# Mutating a minibinder against ribonuclease P protein

The target was the protein component of ribonuclease P from Alteromonadales, part of the enzyme that trims the 5′ ends of precursor tRNAs.

Target sequence: MFDNATPAVSPSFTVLARKNTLSTPRLGITLAKKRIRKAHDRNRLKRLVRESFRHKQHNLPNVDIIVIGKSGADNLSNQEVFATLDKLWKKLNKRCGNS

Starting binder: EDDYELTEEEIKPILKEQFIFLISFEFDEYLEEMKEKGEDLTEKEIFKLFKPEMIDIFEDLAEEVGLDPEEIDEFFDEVRAAR

Co-folded model of the target and the binder:
């Protein structure tokens, strides 16, 4: 219950993790309507986060992962979102175990 | 295939657990700093100094992640009660 990793933080996203009892990571996405106001932008960001997660999931620890989209995330291009998420996945791996 | 995704009902308790963990972690670090400074205060007295210094930071984070900032006071109380 209390085996939590320190959050991986960037200006546009925060990634939280909680140890799970499964043999695979799971993904949650939180994009507050007050912070990212256009539905199209929220749908785009969700799609990009899911795509990035699916590409990396076999290299991630067995944790439940919450990706939090912060103010300004909607201003990032697709490439910038992927680059940011890749750095956050690396930070998560480092904090949950040695890669 | 979306068997890897958490529902909103699953996300909320994880966020709560993470906040409680982070508050407790920050308080442990605050305790160590107070001991290094030679403060002769009880843990309860030190928590009374800690809470007002940190609660705004956690309320701001709660707002960013879509949690009600008013819940943060309860999270601090839970951390205090566990000690």
């Amino acid at each position: 219950m209390f085996d939590n990793a320190t959050p991986a933080v960037s200006p546009s996203f925060t990634v939280l993790a909680r140890k799970n009892t499964l043999s695979t990571p799971r993904l949650g996405i939180t994009l507050a309507k007050k912070r990212i106001r256009k539905a199209h932008d929220r749908n785009r960001l969700k799609r990009l986060v899911r795509e990035s997660f699916r590409h990396k999931q076999h290299n991630l620890p067995n944790v439940d992962i919450i990706v939090i989209g912060k103010s300004g995330a909607d201003n990032l291009s697709n490439q910038e979102v992927f680059a940011t998420l890749d750095k956050l996945w690396k930070k998560l791996n480092k904090r949950c175990g040695n890669s | 295939e979306d068997d890897y995704e958490l529902t909103e009902e699953e996300i909320k308790p994880i966020l709560k657990e993470q906040f409680i963990f982070l508050i407790s972690f920050e308080f442990d670090e605050y305790l160590e700093e107070m001991k290094e400074k030679g403060e002769d205060l009880t843990e309860k007295e030190i928590f009374k100094l800690f809470k007002p210094e940190m609660i705004d930071i956690f309320e701001d984070l709660a707002e960013e992640v879509g949690l009600d900032p008013e819940e943060i006071d309860e999270f601090f109380d839970e951390v205090r009660a566990a000690r």

Every structure and binding outcome here was predicted by computation, and none was measured. The starting design, an 83-residue minibinder, could not be placed reliably on the target. Each mutant was built on and compared with the baseline, the best design up to that point.

## 1. E5V, F21L and E29F

Binder Glu5 lay in the N-terminal loop, and Phe21 and Glu29 in helix 1, all without assignable contacts. When these three mutations were introduced, predicted binding tightened, and the mutant became the baseline.

Phe29 lay against target Val9, Ser10 and Pro11, Leu21 met target Ala5 and Pro7, and Val5 grazed target Leu27. An aromatic ring plausibly suited the largely nonpolar patch better than a carboxylate, though no mutation could be credited alone.

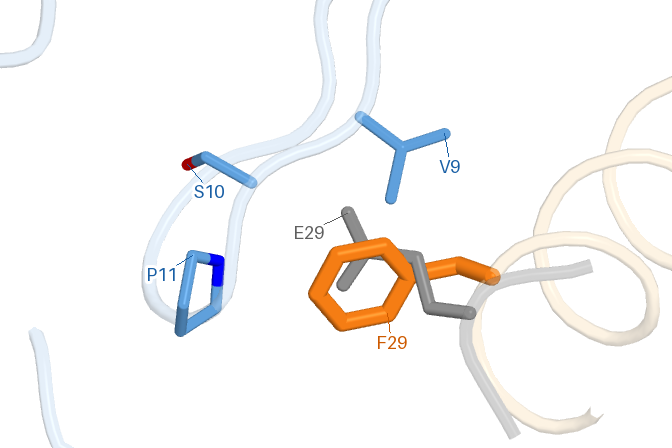
E29F beside target Val9, Ser10 and Pro11, with the old binder laid onto the new pose, the old side chain gray, the new one orange and target residues blue. Dashes in these pictures mark polar contacts in a single prediction; the text goes by what most predictions agree on, which may be fewer bonds.

## 2. D2P and E64Y

Binder Asp2, in the loop, had no lasting target contact, while Glu64 in helix 2 rested on target Lys33. D2P and E64Y strengthened predicted binding and were carried forward.

Pro2 also found no steady partner, and Tyr64 only brushed target Thr30. Elsewhere, binder Tyr4 and Leu15 gained packing against target Leu27 and Ile68, respectively, while binder Ile57 left target Arg35. The benefit may have come indirectly, through better seating.

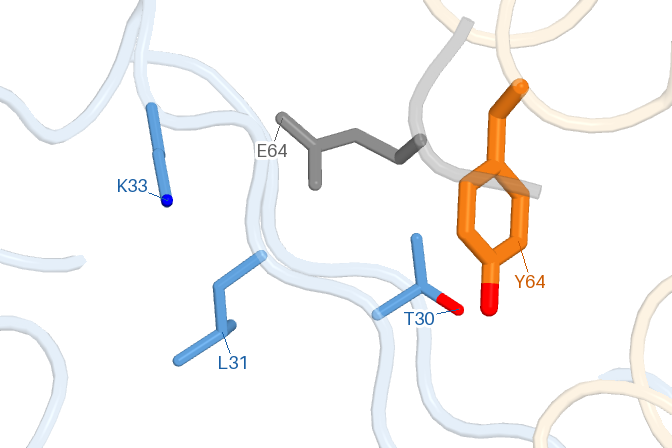
E64Y with target Thr30, Leu31 and Lys33.

## 3. L15F and E63D

Binder Leu15 in helix 1 sat on target Ile66 and Ile68, and Glu63 in helix 2 formed a salt bridge with target Lys34. The mutant was predicted to be a far worse binder than the baseline and was dropped.

No reliable pose remained. The ring may have crowded the isoleucines, or the shorter acid may have fallen short of the lysine.

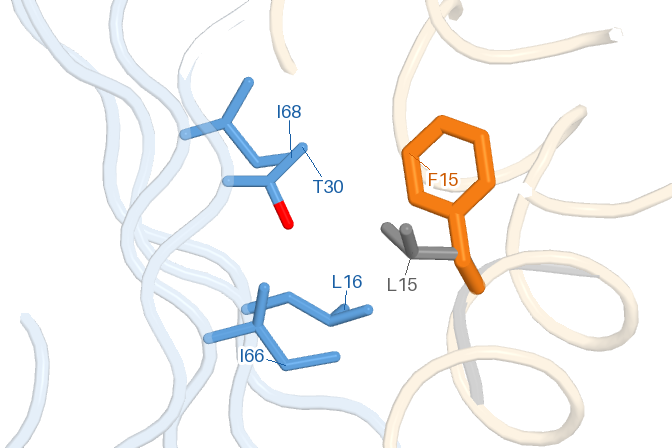
L15F with target Leu16, Thr30, Ile66 and Ile68.

## 4. Y4D

In the binder's loop, Tyr4 made a backbone-to-backbone hydrogen bond with target Leu27 and leaned on Leu27 and Phe53. In the Y4D mutant, the predicted hold on the target was essentially unchanged, and the baseline stayed.

Asp4 kept the hydrogen bond and the Phe53 contact, suggesting that the backbone mattered more than the ring. Salt bridges from binder Asp60 to target Arg35 and binder Glu63 to target Lys34 disappeared without evident cost.

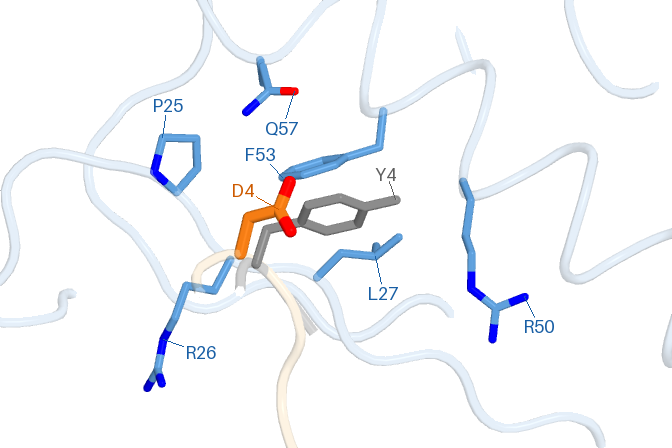
Y4D with target residues including Arg26, Leu27 and Phe53.

## 5. L22D and D56E

Binder Leu22 in helix 1 nestled among target Pro7, Leu16 and Ile68, while Asp56 in helix 2 had a salt bridge and a backbone hydrogen bond to target Arg35. With both mutations introduced, predicted binding became far looser, and neither was kept.

The binder could no longer be placed with confidence. Burying a charge among nonpolar residues seemed the likelier cause, although D56E was not tested separately.

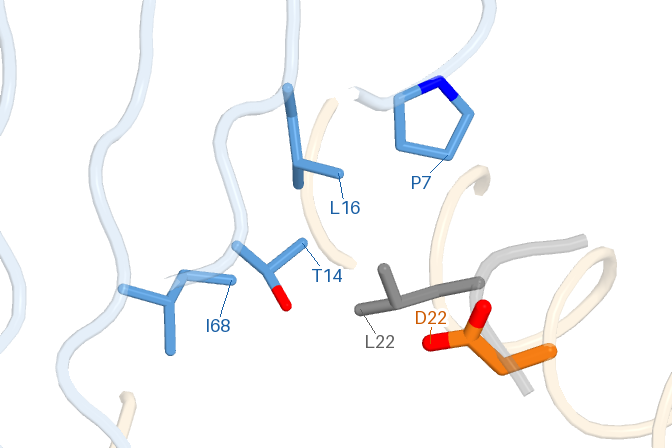
L22D with target Pro7, Thr14, Leu16 and Ile68.

## 6. F25A

Binder Phe25 in helix 1 lay against target Thr6 and Pro7. F25A greatly strengthened predicted binding and joined the baseline.

Ala25 still touched Pro7, and binder Gln18 gained a hydrogen bond to the backbone of target Ala17. Removing the bulky ring probably let the helix settle more comfortably against the target.

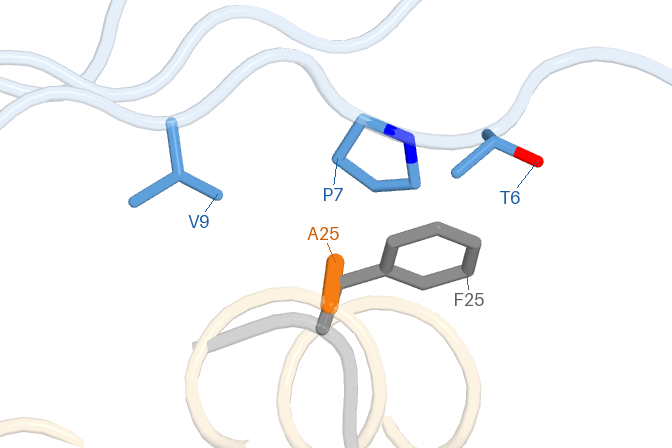
F25A with target Thr6, Pro7 and Val9.

## 7. F29Y and D60R

Binder Phe29 covered target Val9, Ser10 and Pro11, and Asp60 in helix 2 paired with target Lys34 and Arg35. This mutant was modelled as a far worse binder than the baseline and was discarded.

It had no dependable pose. Arginine facing two positive residues would be expected to repel them, though the added hydroxyl at position 29 may also have contributed.

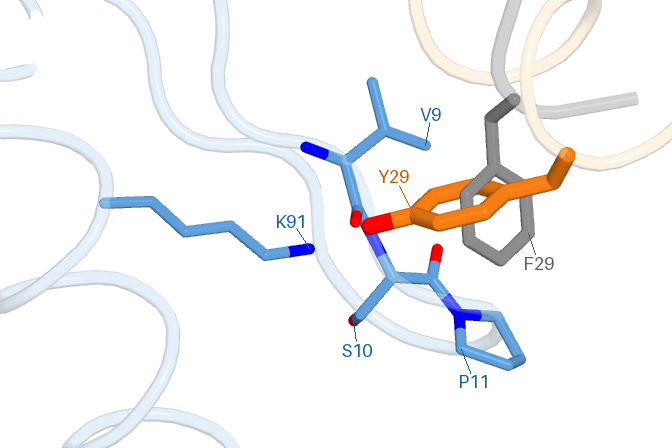
F29Y laid onto the earlier design's pose, with target Val9, Ser10, Pro11 and Lys91.

## 8. A25W and F29Q

Binder Ala25 touched target Pro7, one helical turn from Phe29 on target Val9 through Pro11. In the double mutant, the computed hold was far weaker, so the baseline stood.

Trp25 reached target Pro7 and Leu16, but binder Leu21 and Leu22 lost Pro7, and binder Gln18 lost its hydrogen bond. Gln29 retained only target Val9. Renewed bulk at 25 may have wedged the helix away while the glutamine gave up nonpolar coverage.

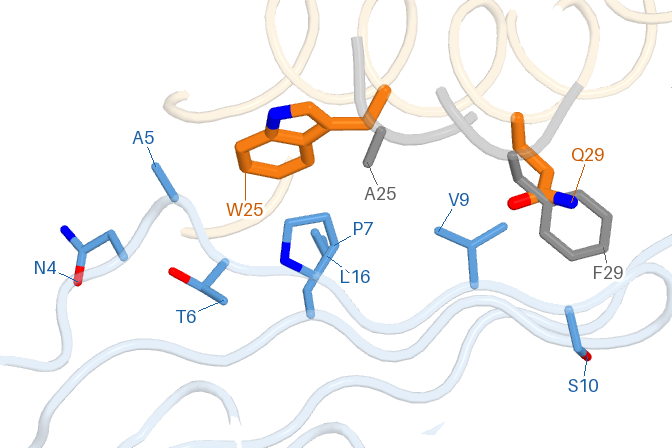
A25W and F29Q with target residues including Pro7, Val9, Ser10 and Leu16.

## 9. I14M and Q18N

In binder helix 1, Ile14 contacted target Arg18 and Ile66, and Gln18 bonded to the backbone of target Ala17. Introducing I14M and Q18N gave tighter predicted binding, and both were carried forward.

Met14 spread across target Leu16, Ala17, Arg18, Asp64 and Ile66, while Asn18 rested on target Leu16. The flexible methionine's wider reach may have outweighed losing the hydrogen bond and some packing by binder Tyr4 and Leu22, but the two mutations were not separated.

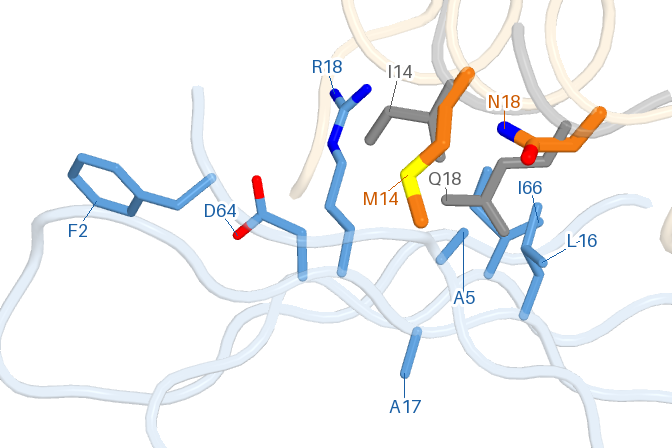
I14M and Q18N with target residues including Leu16, Ala17, Arg18, Asp64 and Ile66.

## 10. D3E, L6M and L15Q

In the binder's loop, Asp3 grazed target Arg26, and Leu6 lay on target Arg26, Leu27, Gly28 and Asp64, pairing backbones with Leu27. Binder Leu15 sat on target Ile66 and Ile68. The three mutations weakened predicted binding and were dropped.

The pose shifted. Glu3 gained salt bridges to target Arg50 and Arg54, but Met6 lost target Gly28, Gln15 had no stable contact, and binder Ile11 left target Gly28 and Ile66. The new charge pairs apparently did not repay the lost packing.

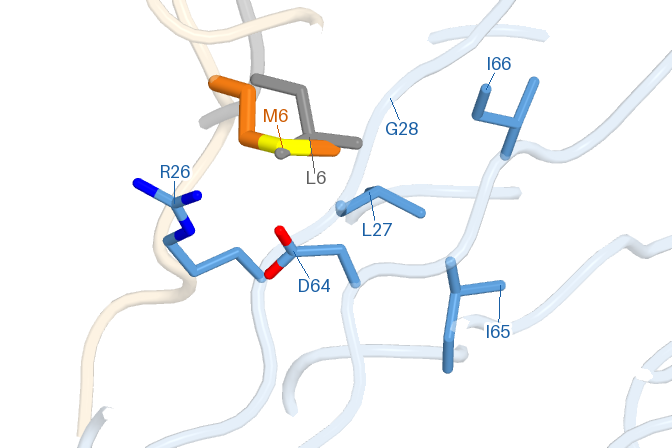
L6M with target Arg26 to Gly28 and Asp64 to Ile66.

## 11. E26P and D60E

Binder Glu26 in helix 1 touched target Val9, hydrogen-bonded to Thr14 and paired with Lys70. Binder Asp60 bridged target Lys34 and Arg35. The mutant was a worse predicted binder than the baseline and was not kept.

Pro26 only skimmed the former partners. Glu60 exchanged the salt bridges for hydrogen bonds to the backbone of target Lys33 and Lys34. Lost charge pairing and proline's tendency to disturb helices were both plausible causes.

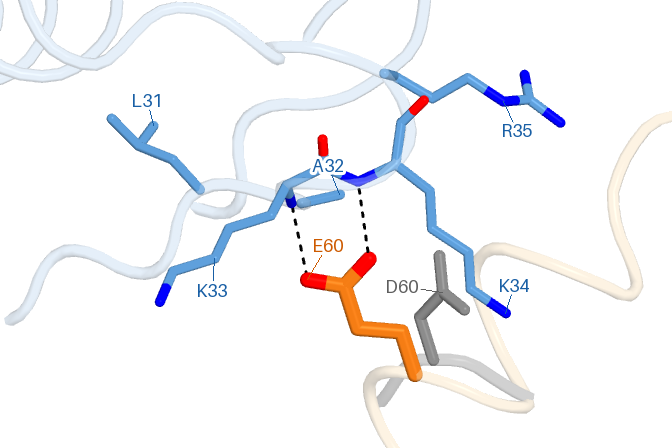
D60E with target Leu31 through Arg35.

## 12. M14Y and L61E

Binder Met14 spanned target Leu16 to Arg18, Asp64 and Ile66, while Leu61 in helix 2 touched target Ile68. In this mutant, the modelled hold was far weaker, and the baseline remained.

Tyr14 added hydrogen bonds to the target backbone. Glu61 left Ile68 to pair with target Arg35, while binder Asp60 lost that bridge and binder Glu63 lost its bridge to target Lys34. Replacing a nonpolar contact with a competing acid may have hurt, as may the rigid ring at 14.

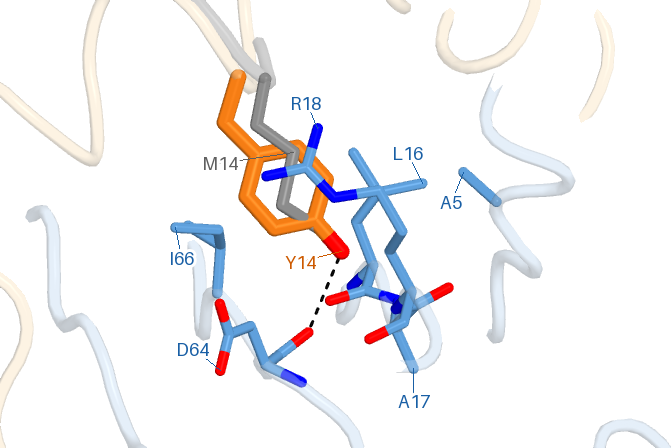
M14Y with target residues including Leu16, Ala17, Arg18 and Asp64.

## 13. L22I

Binder Leu22 now contacted target Leu16 and Ile68. When L22I was introduced, predicted binding held about steady, and the baseline kept leucine.

Ile22 retained only Leu16, while binder Ile57 picked up target Lys70. The site seemed to tolerate a differently branched hydrophobic side chain of the same size.

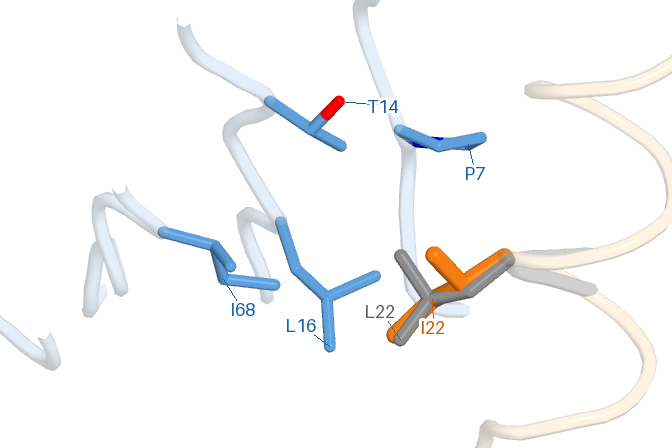
L22I with target Pro7, Thr14, Leu16 and Ile68.

## 14. E10N and I11L

Early in binder helix 1, Glu10 paired with target Arg26, and Ile11 rested on target Gly28 and Ile66. E10N and I11L left predicted binding much as it was and were not adopted.

Leu11 kept both contacts, but Asn10 only brushed Arg26, suggesting that this salt bridge was dispensable. Binder Leu15 lost target Ile66 and Ile68, and binder Asp60 lost target Arg35. The contacts did not explain why this cost so little.

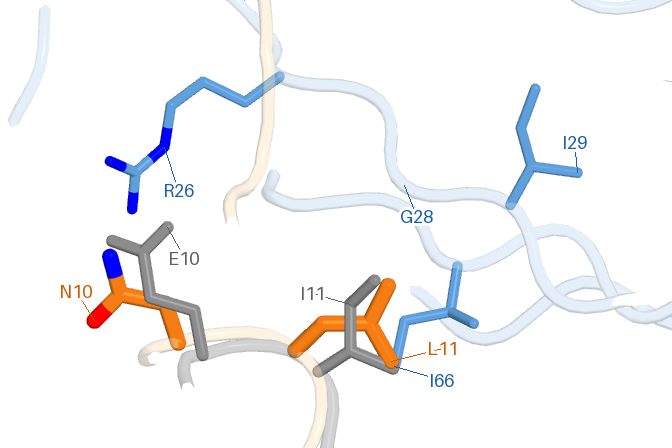
E10N and I11L with target Arg26, Gly28, Ile29 and Ile66.

## 15. L15Y, N18M and Y64T

Binder Leu15 lay on target Ile66 and Ile68, Asn18 met target Leu16, and Tyr64 grazed target Thr30. The triple mutant was predicted to bind far worse than the baseline and was discarded.

Tyr15 and Thr64 hydrogen-bonded to target Thr30 and Arg35, respectively. The pose moved, and Met18 occupied target Leu16, Ala17 and Ile66, which binder Met14 lost. The larger residues at 15 and 18 may have pushed helix 1 out of position.

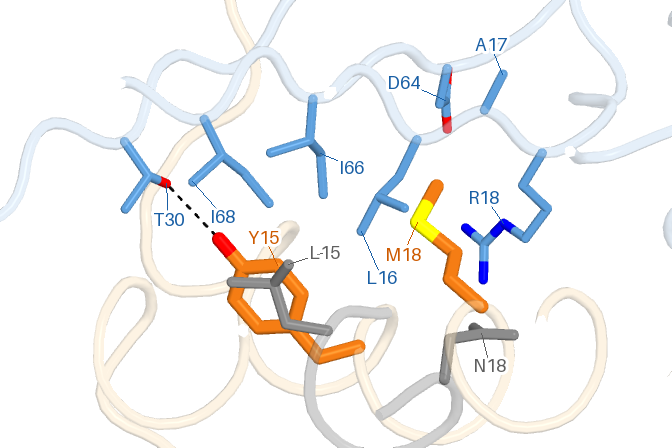
L15Y and N18M with target residues including Leu16, Ala17, Thr30, Ile66 and Ile68.

## 16. V5M and L21V

Binder Val5 scarcely reached target Leu27, and Leu21 touched target Ala5 and Pro7. With V5M and L21V, the predicted hold was about the same, and the baseline was retained.

Met5 reached target Leu27, Ile29 and Arg50, whereas Val21 kept only Pro7. A gain and a loss may have cancelled, or neither may have mattered much.

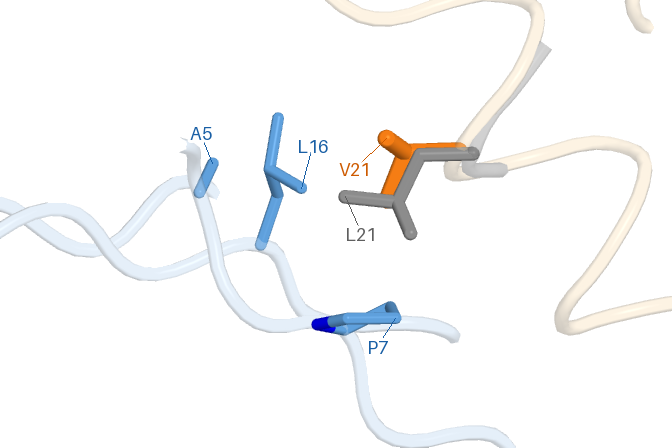
L21V with target Ala5, Pro7 and Leu16.

## 17. E26L

Binder Glu26 lay on target Val9, with a hydrogen bond to Thr14 and a salt bridge to Lys70. Introducing E26L loosened predicted binding, so glutamate stayed.

Leu26 made only glancing contact with all three. Since leucine suits helices, the result pointed to the missing carboxylate, which the earlier proline mutant had also lacked.

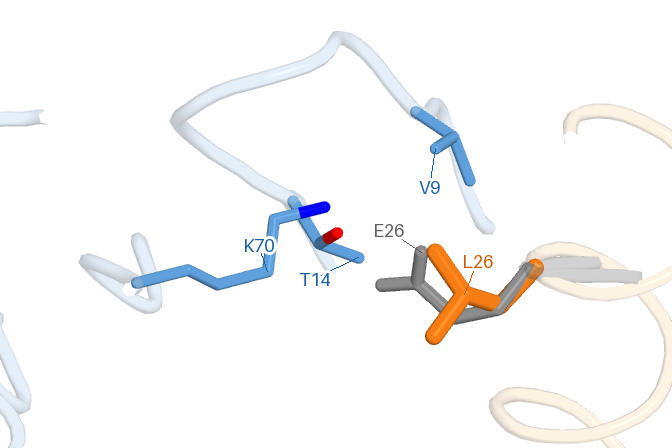
E26L with target Val9, Thr14 and Lys70.

## 18. A25M

Binder Ala25 sat against target Pro7. A25M weakened predicted binding and was not kept.

Met25 still contacted only Pro7, adding bulk without a new partner. Together with the phenylalanine and tryptophan designs, this suggested limited room at the position.

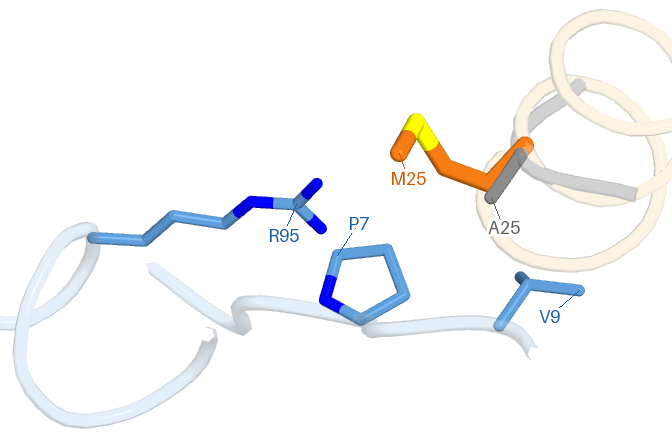
A25M with target Pro7, Val9 and Arg95.

## The final design

The best design was mutant 9, carrying D2P, E5V, I14M, Q18N, F21L, F25A, E29F and E64Y. It had a confidently modelled interface and was predicted to bind far better than the start.

Final binder: EPDYVLTEEEIKPMLKENFILLISAEFDFYLEEMKEKGEDLTEKEIFKLFKPEMIDIFEDLAEYVGLDPEEIDEFFDEVRAAR

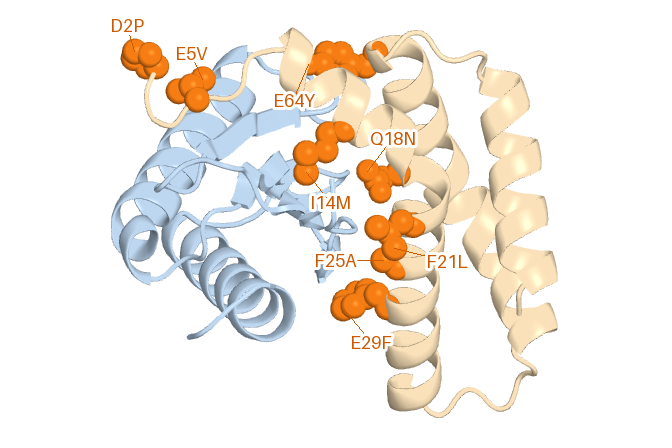
The final complex, with the target pale blue, the binder pale orange and side chains that differ from the start as orange spheres.

## What this target wants from a binder

The predictions favored a mostly nonpolar face on helix 1, with binder Ile11, Met14, Leu15 and Leu22 covering the target's strands around Leu16, Gly28, Ile66 and Ile68, helped by binder Leu61 from helix 2. Medium-sized aliphatic side chains suited this surface, and leucine and isoleucine were exchangeable at 11 and 22. Designs with aromatics at 14 or 15, glutamine at 15, or acids at 22 or 61 fared worse, though each carried other mutations too.

Against target Pro7 through Pro11, the predictions favored a small residue at binder position 25 and, less certainly, phenylalanine at 29. Avoiding bulk at 25 was the clearest lesson from the single mutations. In the binder's loop, Tyr4 and Leu6 paired backbones with target Leu27, and the ring at 4 was optional.

Around this core, the models favored acids facing the target's basic residues. The best supported was binder Glu26, against target Thr14 and Lys70. Binder Asp56, Asp60 and Glu63 faced target Lys34 and Arg35, where individual bridges could be lost, but a positive charge looked worth avoiding. Overall, the predictions favored preserving the fit of helix 1 over adding polar contacts at its expense.